Shaping an antibody against Shufflon protein B

Our target is Shufflon protein B from Salmonella enterica: MCQSGIWQNVGAGNIQVVSVTAEAWRFPSTTAWCPAGKKVTGGGANCFTPGGSIWLVHSTPAGDNGWVATCDTTQNQYATIIVHALCL

We start from this antibody Fv, with its heavy chain (HC) and light chain (LC) each numbered sequentially: VH: DVQLQESGPSLVKPSQTLSLTCSVTGDFVAHHYWSWIRKFPGNRLEYMGYVKFNGDTVYNPSLKSRISITRDTSKNQYYLDLNSVTTEDTATYYCANVHLEYWGQGTLVTVSA VL: DIVLTQSPATLSVTPGNSVSLSCRASQSIGKGVHWYQQKSHESPRLLIKAVSILHSGIPSRFSGSGSGTDFTLSINSVETEDFGMYFCQQADPDSSTFGGGTKLEIK

A model of the two together, with the target as the first chain:
Amino acid sequence: MCQSGIWQNVGAGNIQVVSVTAEAWRFPSTTAWCPAGKKVTGGGANCFTPGGSIWLVHSTPAGDNGWVATCDTTQNQYATIIVHALCL
Amino acid sequence: DVQLQESGPSLVKPSQTLSLTCSVTGDFVAHHYWSWIRKFPGNRLEYMGYVKFNGDTVYNPSLKSRISITRDTSKNQYYLDLNSVTTEDTATYYCANVHLEYWGQGTLVTVSA
Amino acid sequence: DIVLTQSPATLSVTPGNSVSLSCRASQSIGKGVHWYQQKSHESPRLLIKAVSILHSGIPSRFSGSGSGTDFTLSINSVETEDFGMYFCQQADPDSSTFGGGTKLEIK
């Protein structure tokens, strides 16, 4: 992007990614909270299980300063979620 | 930090409905699964059921005709209603997340004439 | 309907010794067992998930083992703060049940 005849980075240079991991039987879920003074601008999650059959069933902003997600494997097995909040 | 706190009456008469509230701070009721557990005299624990982030419920079959778990996401609370209680429902009632990582302090409810 | 049977009902131990607590399921539940501690006048505390995964903040003297129908909670070198009730749980929330508990008390 160019401003005042000089190209400048816009916005992306100060985004902080917060990542939080949780493990649970079937339904891992957690919230990644932005640091004080920052707002959530996006997010996502990864779902993992050794069995491979797992789905992201919930992924949404948590208020204006976090990202929350839930995985469900639907099978009786242990599973992991990693939630990412993009904070600005 | 997620914190849960039970509230409600400590004494309920037989045949009435036992109604409890769980107040949650540090996260949103709307975004997680939440459960009720009770502990009988004699140290027997019972998983009563849970409510999903979309409001759907799963109940212990032994209670399914009497139990209701509901939410008010604007108050960040969820609720237990147990109908037609008897003295056998005397227990300490706990709210917790579905995976029982965070527990309330528990509230003793006595069912007595 | 899955029944979890815990044994012994009461276990007396001198601090510093090690103990093992048993939980047996009426049918195979794979690794679907959690363990909890409850001290007098406190809420239960999650110790171990899925047989052997130590919950955050739980001392490493706690460990778990087993698979299928037979599960064990072990406490290496029991401390005075460890006395209380211990419960196993069938982990699937859709069909969750608890064992009857083992009381760990000072000998």

Every structure and every statement about binding here is a computed prediction, not a measurement.

We begin with LC I53T and LC D92S. LC Ile53 rests on the target's Tyr78, while LC Asp92 forms a salt bridge with target Arg26 and a hydrogen bond with Asn76. Built from the starting design, our parent sequence, this variant is predicted to be much the weaker binder. It yields no reliable bound structure, so we cannot read its contacts, though losing the charge opposite Arg26 is a plausible cause.

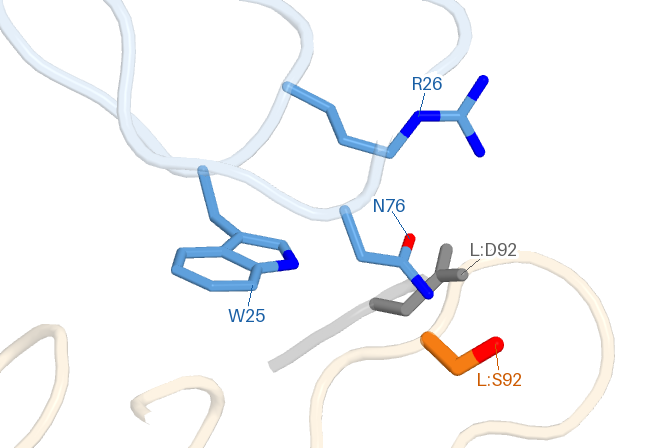
LC D92S is shown near target Trp25, Arg26 and Asn76, with the old side chain gray, the new one orange and target residues blue. Dashes in these pictures mark polar contacts in a single prediction; a bond that most other predictions lack is treated as absent in the text.

Round two brings HC G26E, LC A50T and LC A91D. The glycine grazes target Trp33, both alanines touch Trp25, and LC Ala50 also meets Tyr78. Judged against the parent sequence, these confer diminished predicted binding. LC Asp91 hydrogen-bonds to Tyr78, but both LC positions let go of Trp25, and LC Asp92 loses its salt bridge. Polar groups may be poor partners for that tryptophan's broad ring.

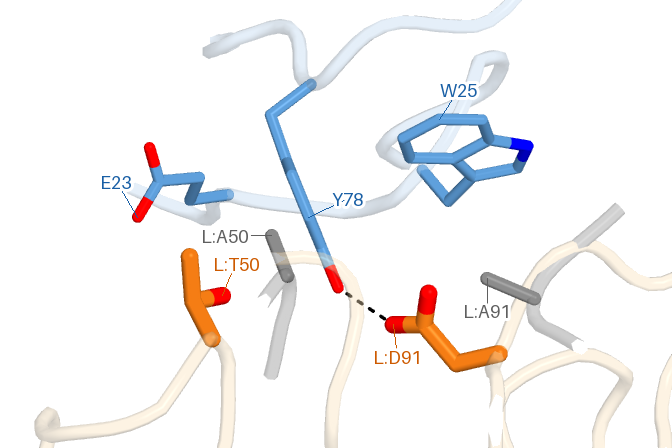
LC A50T and A91D appear with target Glu23, Trp25 and Tyr78.

Next come HC G26F, Y50A and F53Y. HC Gly26 hardly reaches the target, HC Tyr50 leans on its Phe27, and HC Phe53 covers its Val57 and His58. The computed verdict is an impaired binder. HC Tyr53 adds a hydrogen bond to the Val57 backbone, but HC Phe26 finds little to touch and HC Ala50 falls short of Phe27. Uncovering that ring may be the cost.

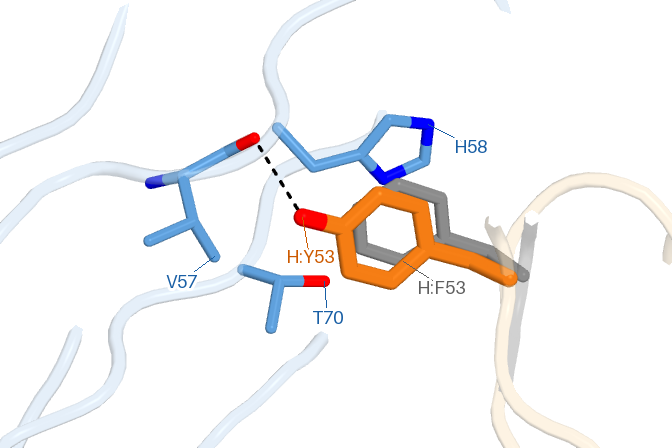
HC F53Y appears with target Val57, His58 and Thr70.

Now take HC H31V and H99L. HC His31 lies against target His58, Thr60 and Val68, while HC His99 touches Ala24 and Phe27 and hydrogen-bonds to the latter's backbone. Predicted binding goes down relative to the parent sequence. Leucine's side chain cannot make that bond, and neighboring HC His32 loses its bonds to target Ser29 and Thr31. This stretch seems to want polar partners.

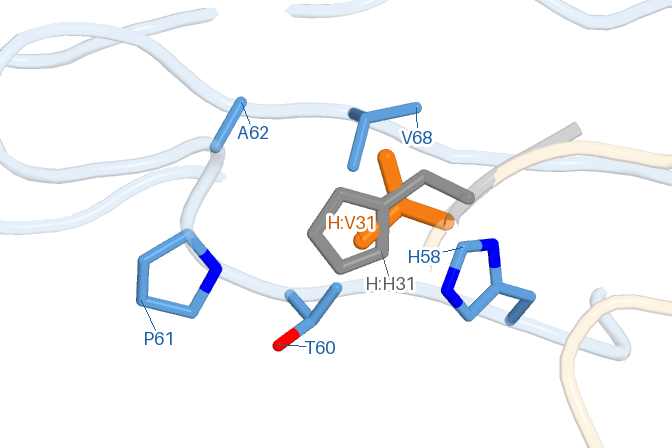
HC H31V appears with target His58, Thr60, Pro61, Ala62 and Val68.

Round five pairs HC F53V, at the target's Val57 and His58, with LC A50P, at its Trp25 and Tyr78. The variant is predicted to be neither stronger nor weaker than the parent sequence. Proline keeps both aromatic neighbors, while valine keeps only His58. HC Tyr33 and Lys52 gain bonds to target Asp72, perhaps offsetting contacts lost around HC positions 27 to 31.

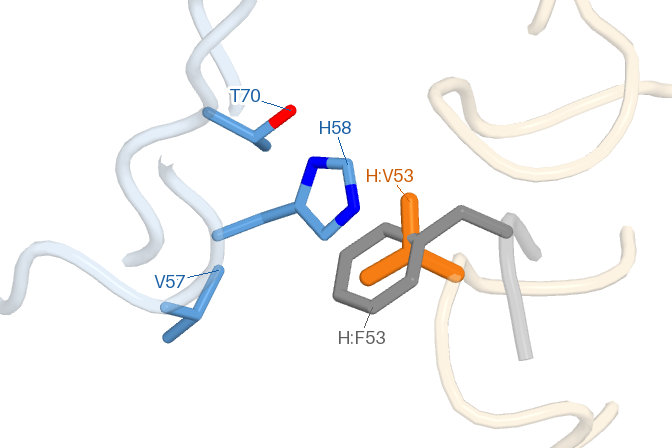
HC F53V appears with target Val57, His58 and Thr70.

Then we replace three histidines with HC H31Y, H32R and H99N. They sit, respectively, by target His58, by Ser29 and Thr31, and by Phe27. Together the replacements confer improved predicted binding, giving us a new parent sequence. HC Tyr31 lies on target Ala62 and Val68. HC Arg32 keeps the hydrogen bonds to Ser29 and Thr31 while pressing against Ser29 and Thr30, and HC Asn99 bonds to the Trp25 backbone. Adding surface contact while retaining polar anchors probably helps, though we cannot divide the credit.

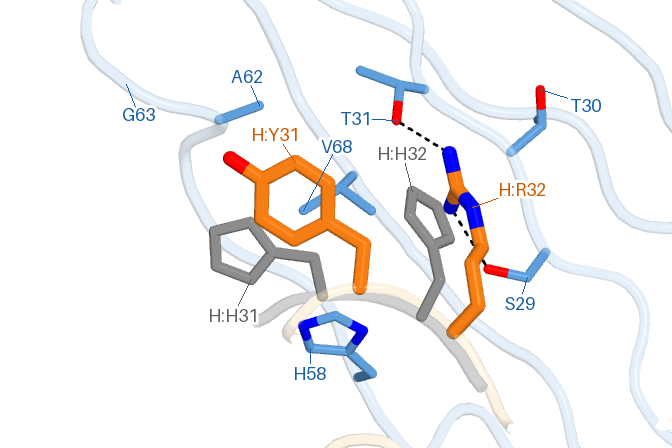
HC H31Y and H32R appear with target Ser29, Thr30, Thr31, His58, Ala62, Gly63 and Val68.

In round seven we have HC Y50W, LC H34N and LC D94P. The old residues touch target Phe27, Trp25 and Arg26, in that order, the last through a salt bridge. The modelled verdict is a severely impaired binder. HC Trp50 still reaches Phe27, but both new LC residues fall out of contact. Giving up a ring contact and a charge pair likely explains the drop.

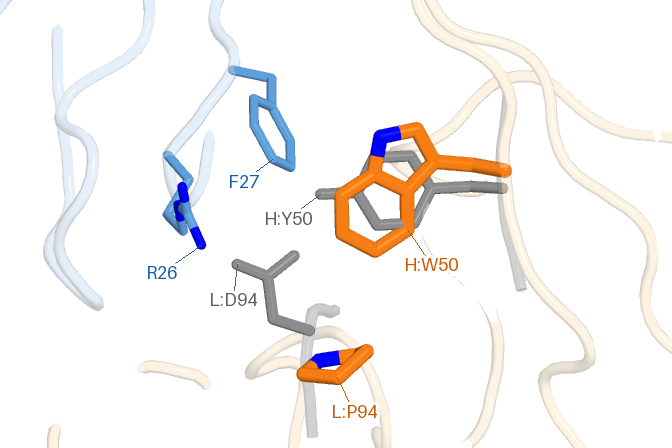
HC Y50W and LC D94P appear with target Arg26 and Phe27.

Consider HC V98T, LC D92L and LC P93G. The valine and proline both touch target Phe27, and the aspartate pairs with Arg26. Expected binding is down against the parent sequence. Threonine holds its contact, glycine makes none, and leucine settles on Trp25 and Phe27. That greasy contact apparently cannot repay the missing salt bridge and proline.

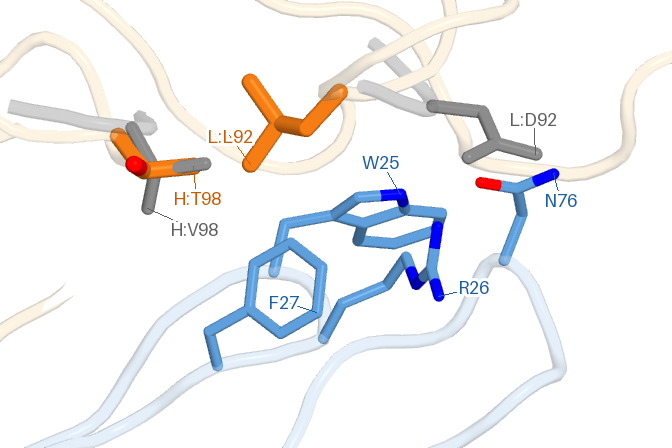
LC D92L and HC V98T appear with target Trp25, Arg26, Phe27 and Asn76.

Round nine combines HC R32G and LC G32A. The arginine spans target Ser29 to Thr31, while the glycine just brushes Trp25 and Asn76. This variant is predicted to bind far more weakly than the parent sequence. LC Ala32 now sits against both its neighbors, but HC Gly32 has no side chain to offer. The arginine's lost hydrogen bonds are the likelier culprit.

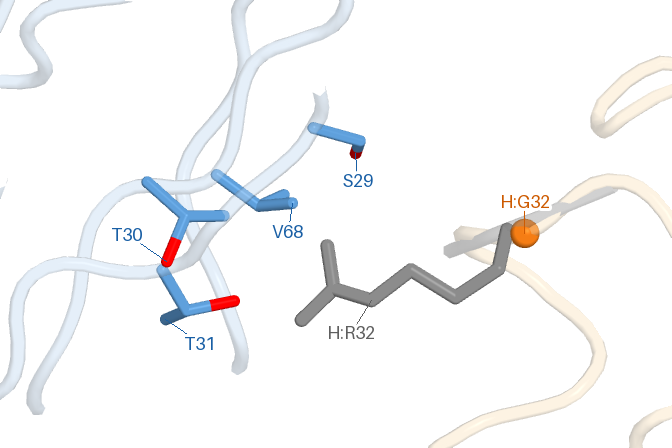
HC R32G appears with target Ser29, Thr30, Thr31 and Val68.

We turn to HC Y31R and LC G32Q. The tyrosine covers target Ala62 and Val68, and the glycine again sits just off Trp25 and Asn76. These confer greatly diminished predicted binding. Both new side chains find contacts, yet HC Phe28 leaves target Trp33 and LC Ala50 leaves Trp25. Long polar side chains may unsettle the packing around them.

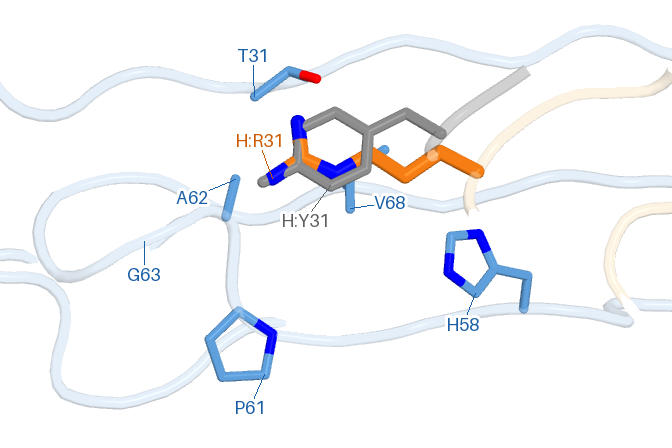
HC Y31R appears with target Thr31, His58, Pro61, Ala62, Gly63 and Val68.

Round eleven tries HC R32S, HC F53Q and LC A91I. The original residues meet target Ser29 to Thr31, Val57 with His58, and Trp25, respectively. The computed verdict is a heavily impaired binder. Glutamine and isoleucine keep their positions' partners, but serine only skims the surface. It is probably too short to bond where arginine does.

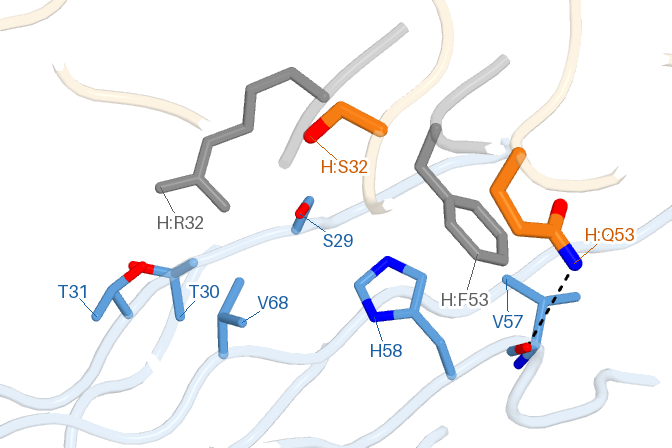
HC R32S and F53Q appear with target Ser29, Thr30, Thr31, Val57, His58 and Val68.

Next are HC Y31V, HC R32L and LC P93Y. Here the tyrosine lies on target Ala62 and Val68, the arginine bonds to Ser29 and Thr31, and the proline touches Phe27. Predicted binding falls sharply from the parent sequence. Valine shifts toward His58 and Thr60, leucine makes only glancing contact, and LC Tyr93 abandons Phe27. Bulk without hydrogen bonding seems insufficient at HC position 32.

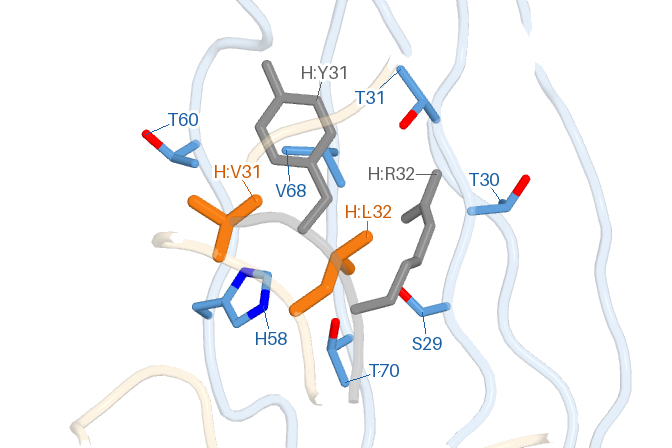
HC Y31V and R32L appear with target Ser29, Thr30, Thr31, His58, Thr60, Val68 and Thr70.

Round thirteen brings HC F53W and LC H34M. The phenylalanine rests on target Val57 and His58, and the histidine on Trp25. The variant is predicted to be the stronger binder and becomes the parent sequence. Tryptophan keeps both partners and hydrogen-bonds to the Val57 backbone, while methionine stays on Trp25. Tyrosine and glutamine made that bond in weaker variants, so the larger ring or methionine's pliable, nonpolar chain may matter more.

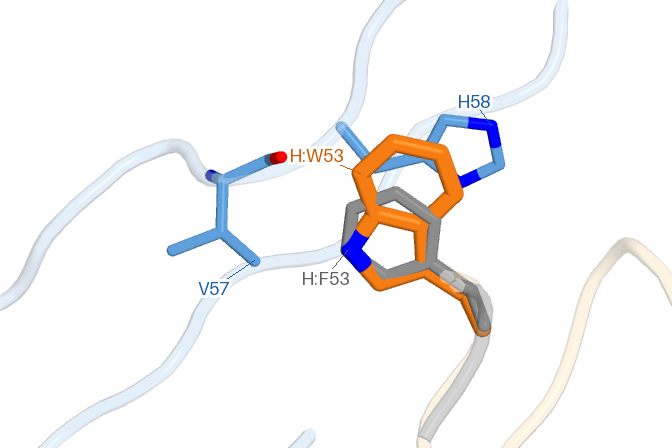
HC F53W appears with target Val57 and His58.

Now HC Y31R returns, alongside LC I53L. The tyrosine sits on target Ala62 and Val68, and the isoleucine on Tyr78. Compared with the parent sequence, the pair confers reduced predicted binding. Leucine keeps Tyr78, but with arginine present HC Phe28 again leaves target Trp33. The repetition suggests that arginine disturbs this HC loop.

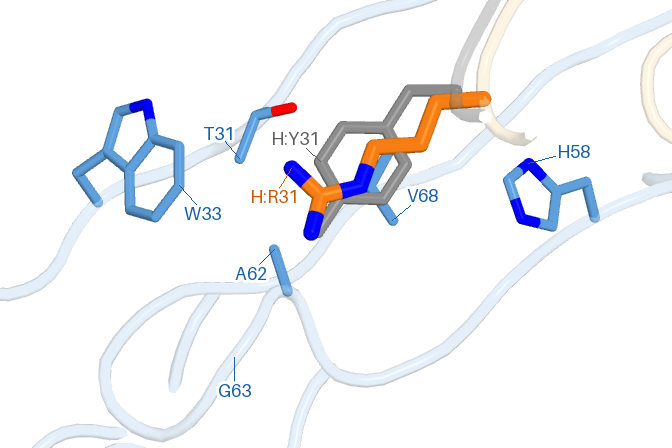
HC Y31R appears with target Thr31, Trp33, His58, Ala62, Gly63 and Val68.

Then come HC Y33S, LC A50L and LC A91Q. The tyrosine touches target Phe27 and Thr70 and bonds to Asp72, while both alanines touch Trp25. The modelled verdict is a strongly impaired binder. Serine loses all these contacts, although the larger LC residues stay on Trp25. Exposing Phe27, crowding Trp25, or both could be responsible.

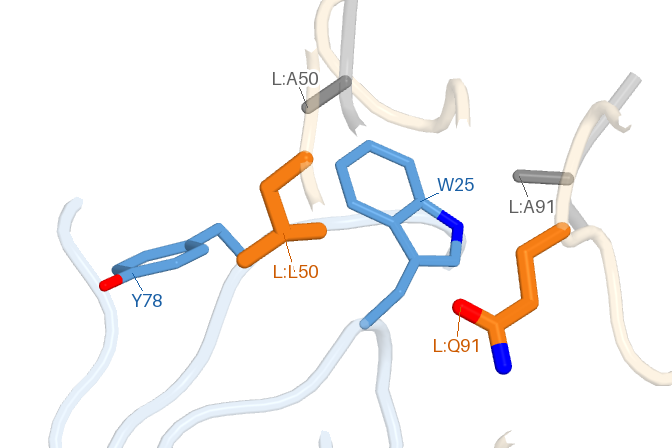
LC A50L and A91Q appear with target Trp25 and Tyr78.

Round sixteen offers HC Y33I, LC G32A and LC S96T. The tyrosine meets target Phe27, Thr70 and Asp72, the glycine grazes Trp25, and the serine has no lasting contact. Predicted binding goes up, and all three enter the parent sequence. Isoleucine keeps Phe27, alanine nestles against Trp25 and Asn76, and threonine stays clear of the target. HC Trp53 now reaches Thr70. The bonds from HC positions 33 and 52 to Asp72 disappear, so closer nonpolar packing may count for more.

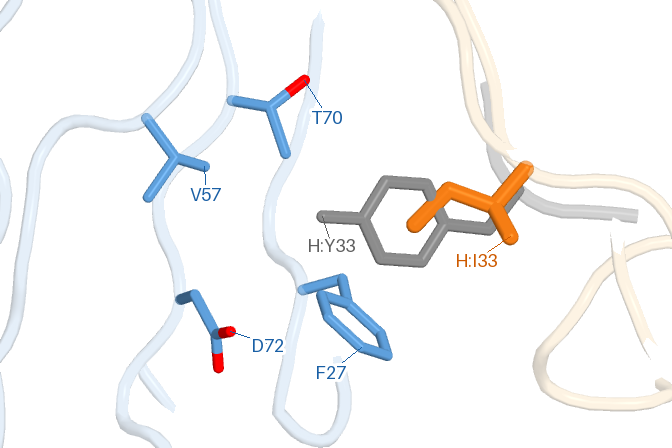
HC Y33I appears with target Phe27, Val57, Thr70 and Asp72.

That is our best design, predicted to bind far better than the start, with a confidently modelled interface: VH: DVQLQESGPSLVKPSQTLSLTCSVTGDFVAYRIWSWIRKFPGNRLEYMGYVKWNGDTVYNPSLKSRISITRDTSKNQYYLDLNSVTTEDTATYYCANVNLEYWGQGTLVTVSA VL: DIVLTQSPATLSVTPGNSVSLSCRASQSIGKAVMWYQQKSHESPRLLIKAVSILHSGIPSRFSGSGSGTDFTLSINSVETEDFGMYFCQQADPDSTTFGGGTKLEIK

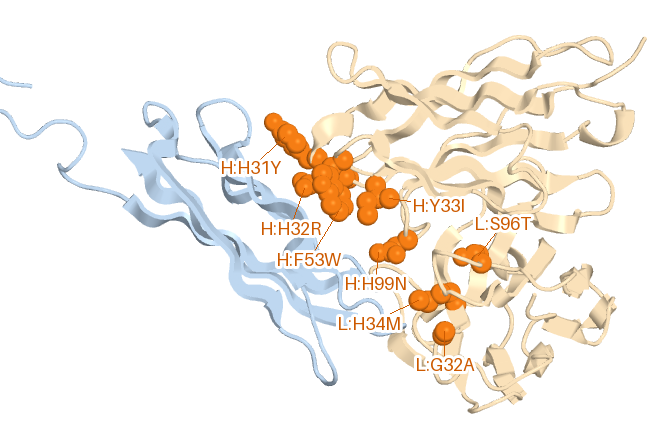
The final complex shows the target in pale blue, the binder in pale orange and side chains changed from the start as orange spheres.

So what does this target want? Remembering that replacements always came in groups, we can say the predictions favor nonpolar cover for its aromatic rings. Around target Trp25 and Tyr78, that means alanines at LC 32, 50 and 91, with LC Met34 and Ile53. At target Phe27, it means HC Ile33, HC Val98 and LC Pro93. Aromatic HC Tyr31 and Trp53 suit the target's Ala62 and Val68 patch and its Val57 and His58 patch, respectively, with HC Phe28 on Trp33.

The predictions also favor specific polar anchors: LC Asp92 and Asp94 opposite target Arg26, HC Arg32 reaching Ser29 and Thr31, and HC Asn99 at the Trp25 backbone. They argue against removing either acid, putting a short or greasy residue at HC 32, placing arginine or valine at HC 31, or enlarging LC 91.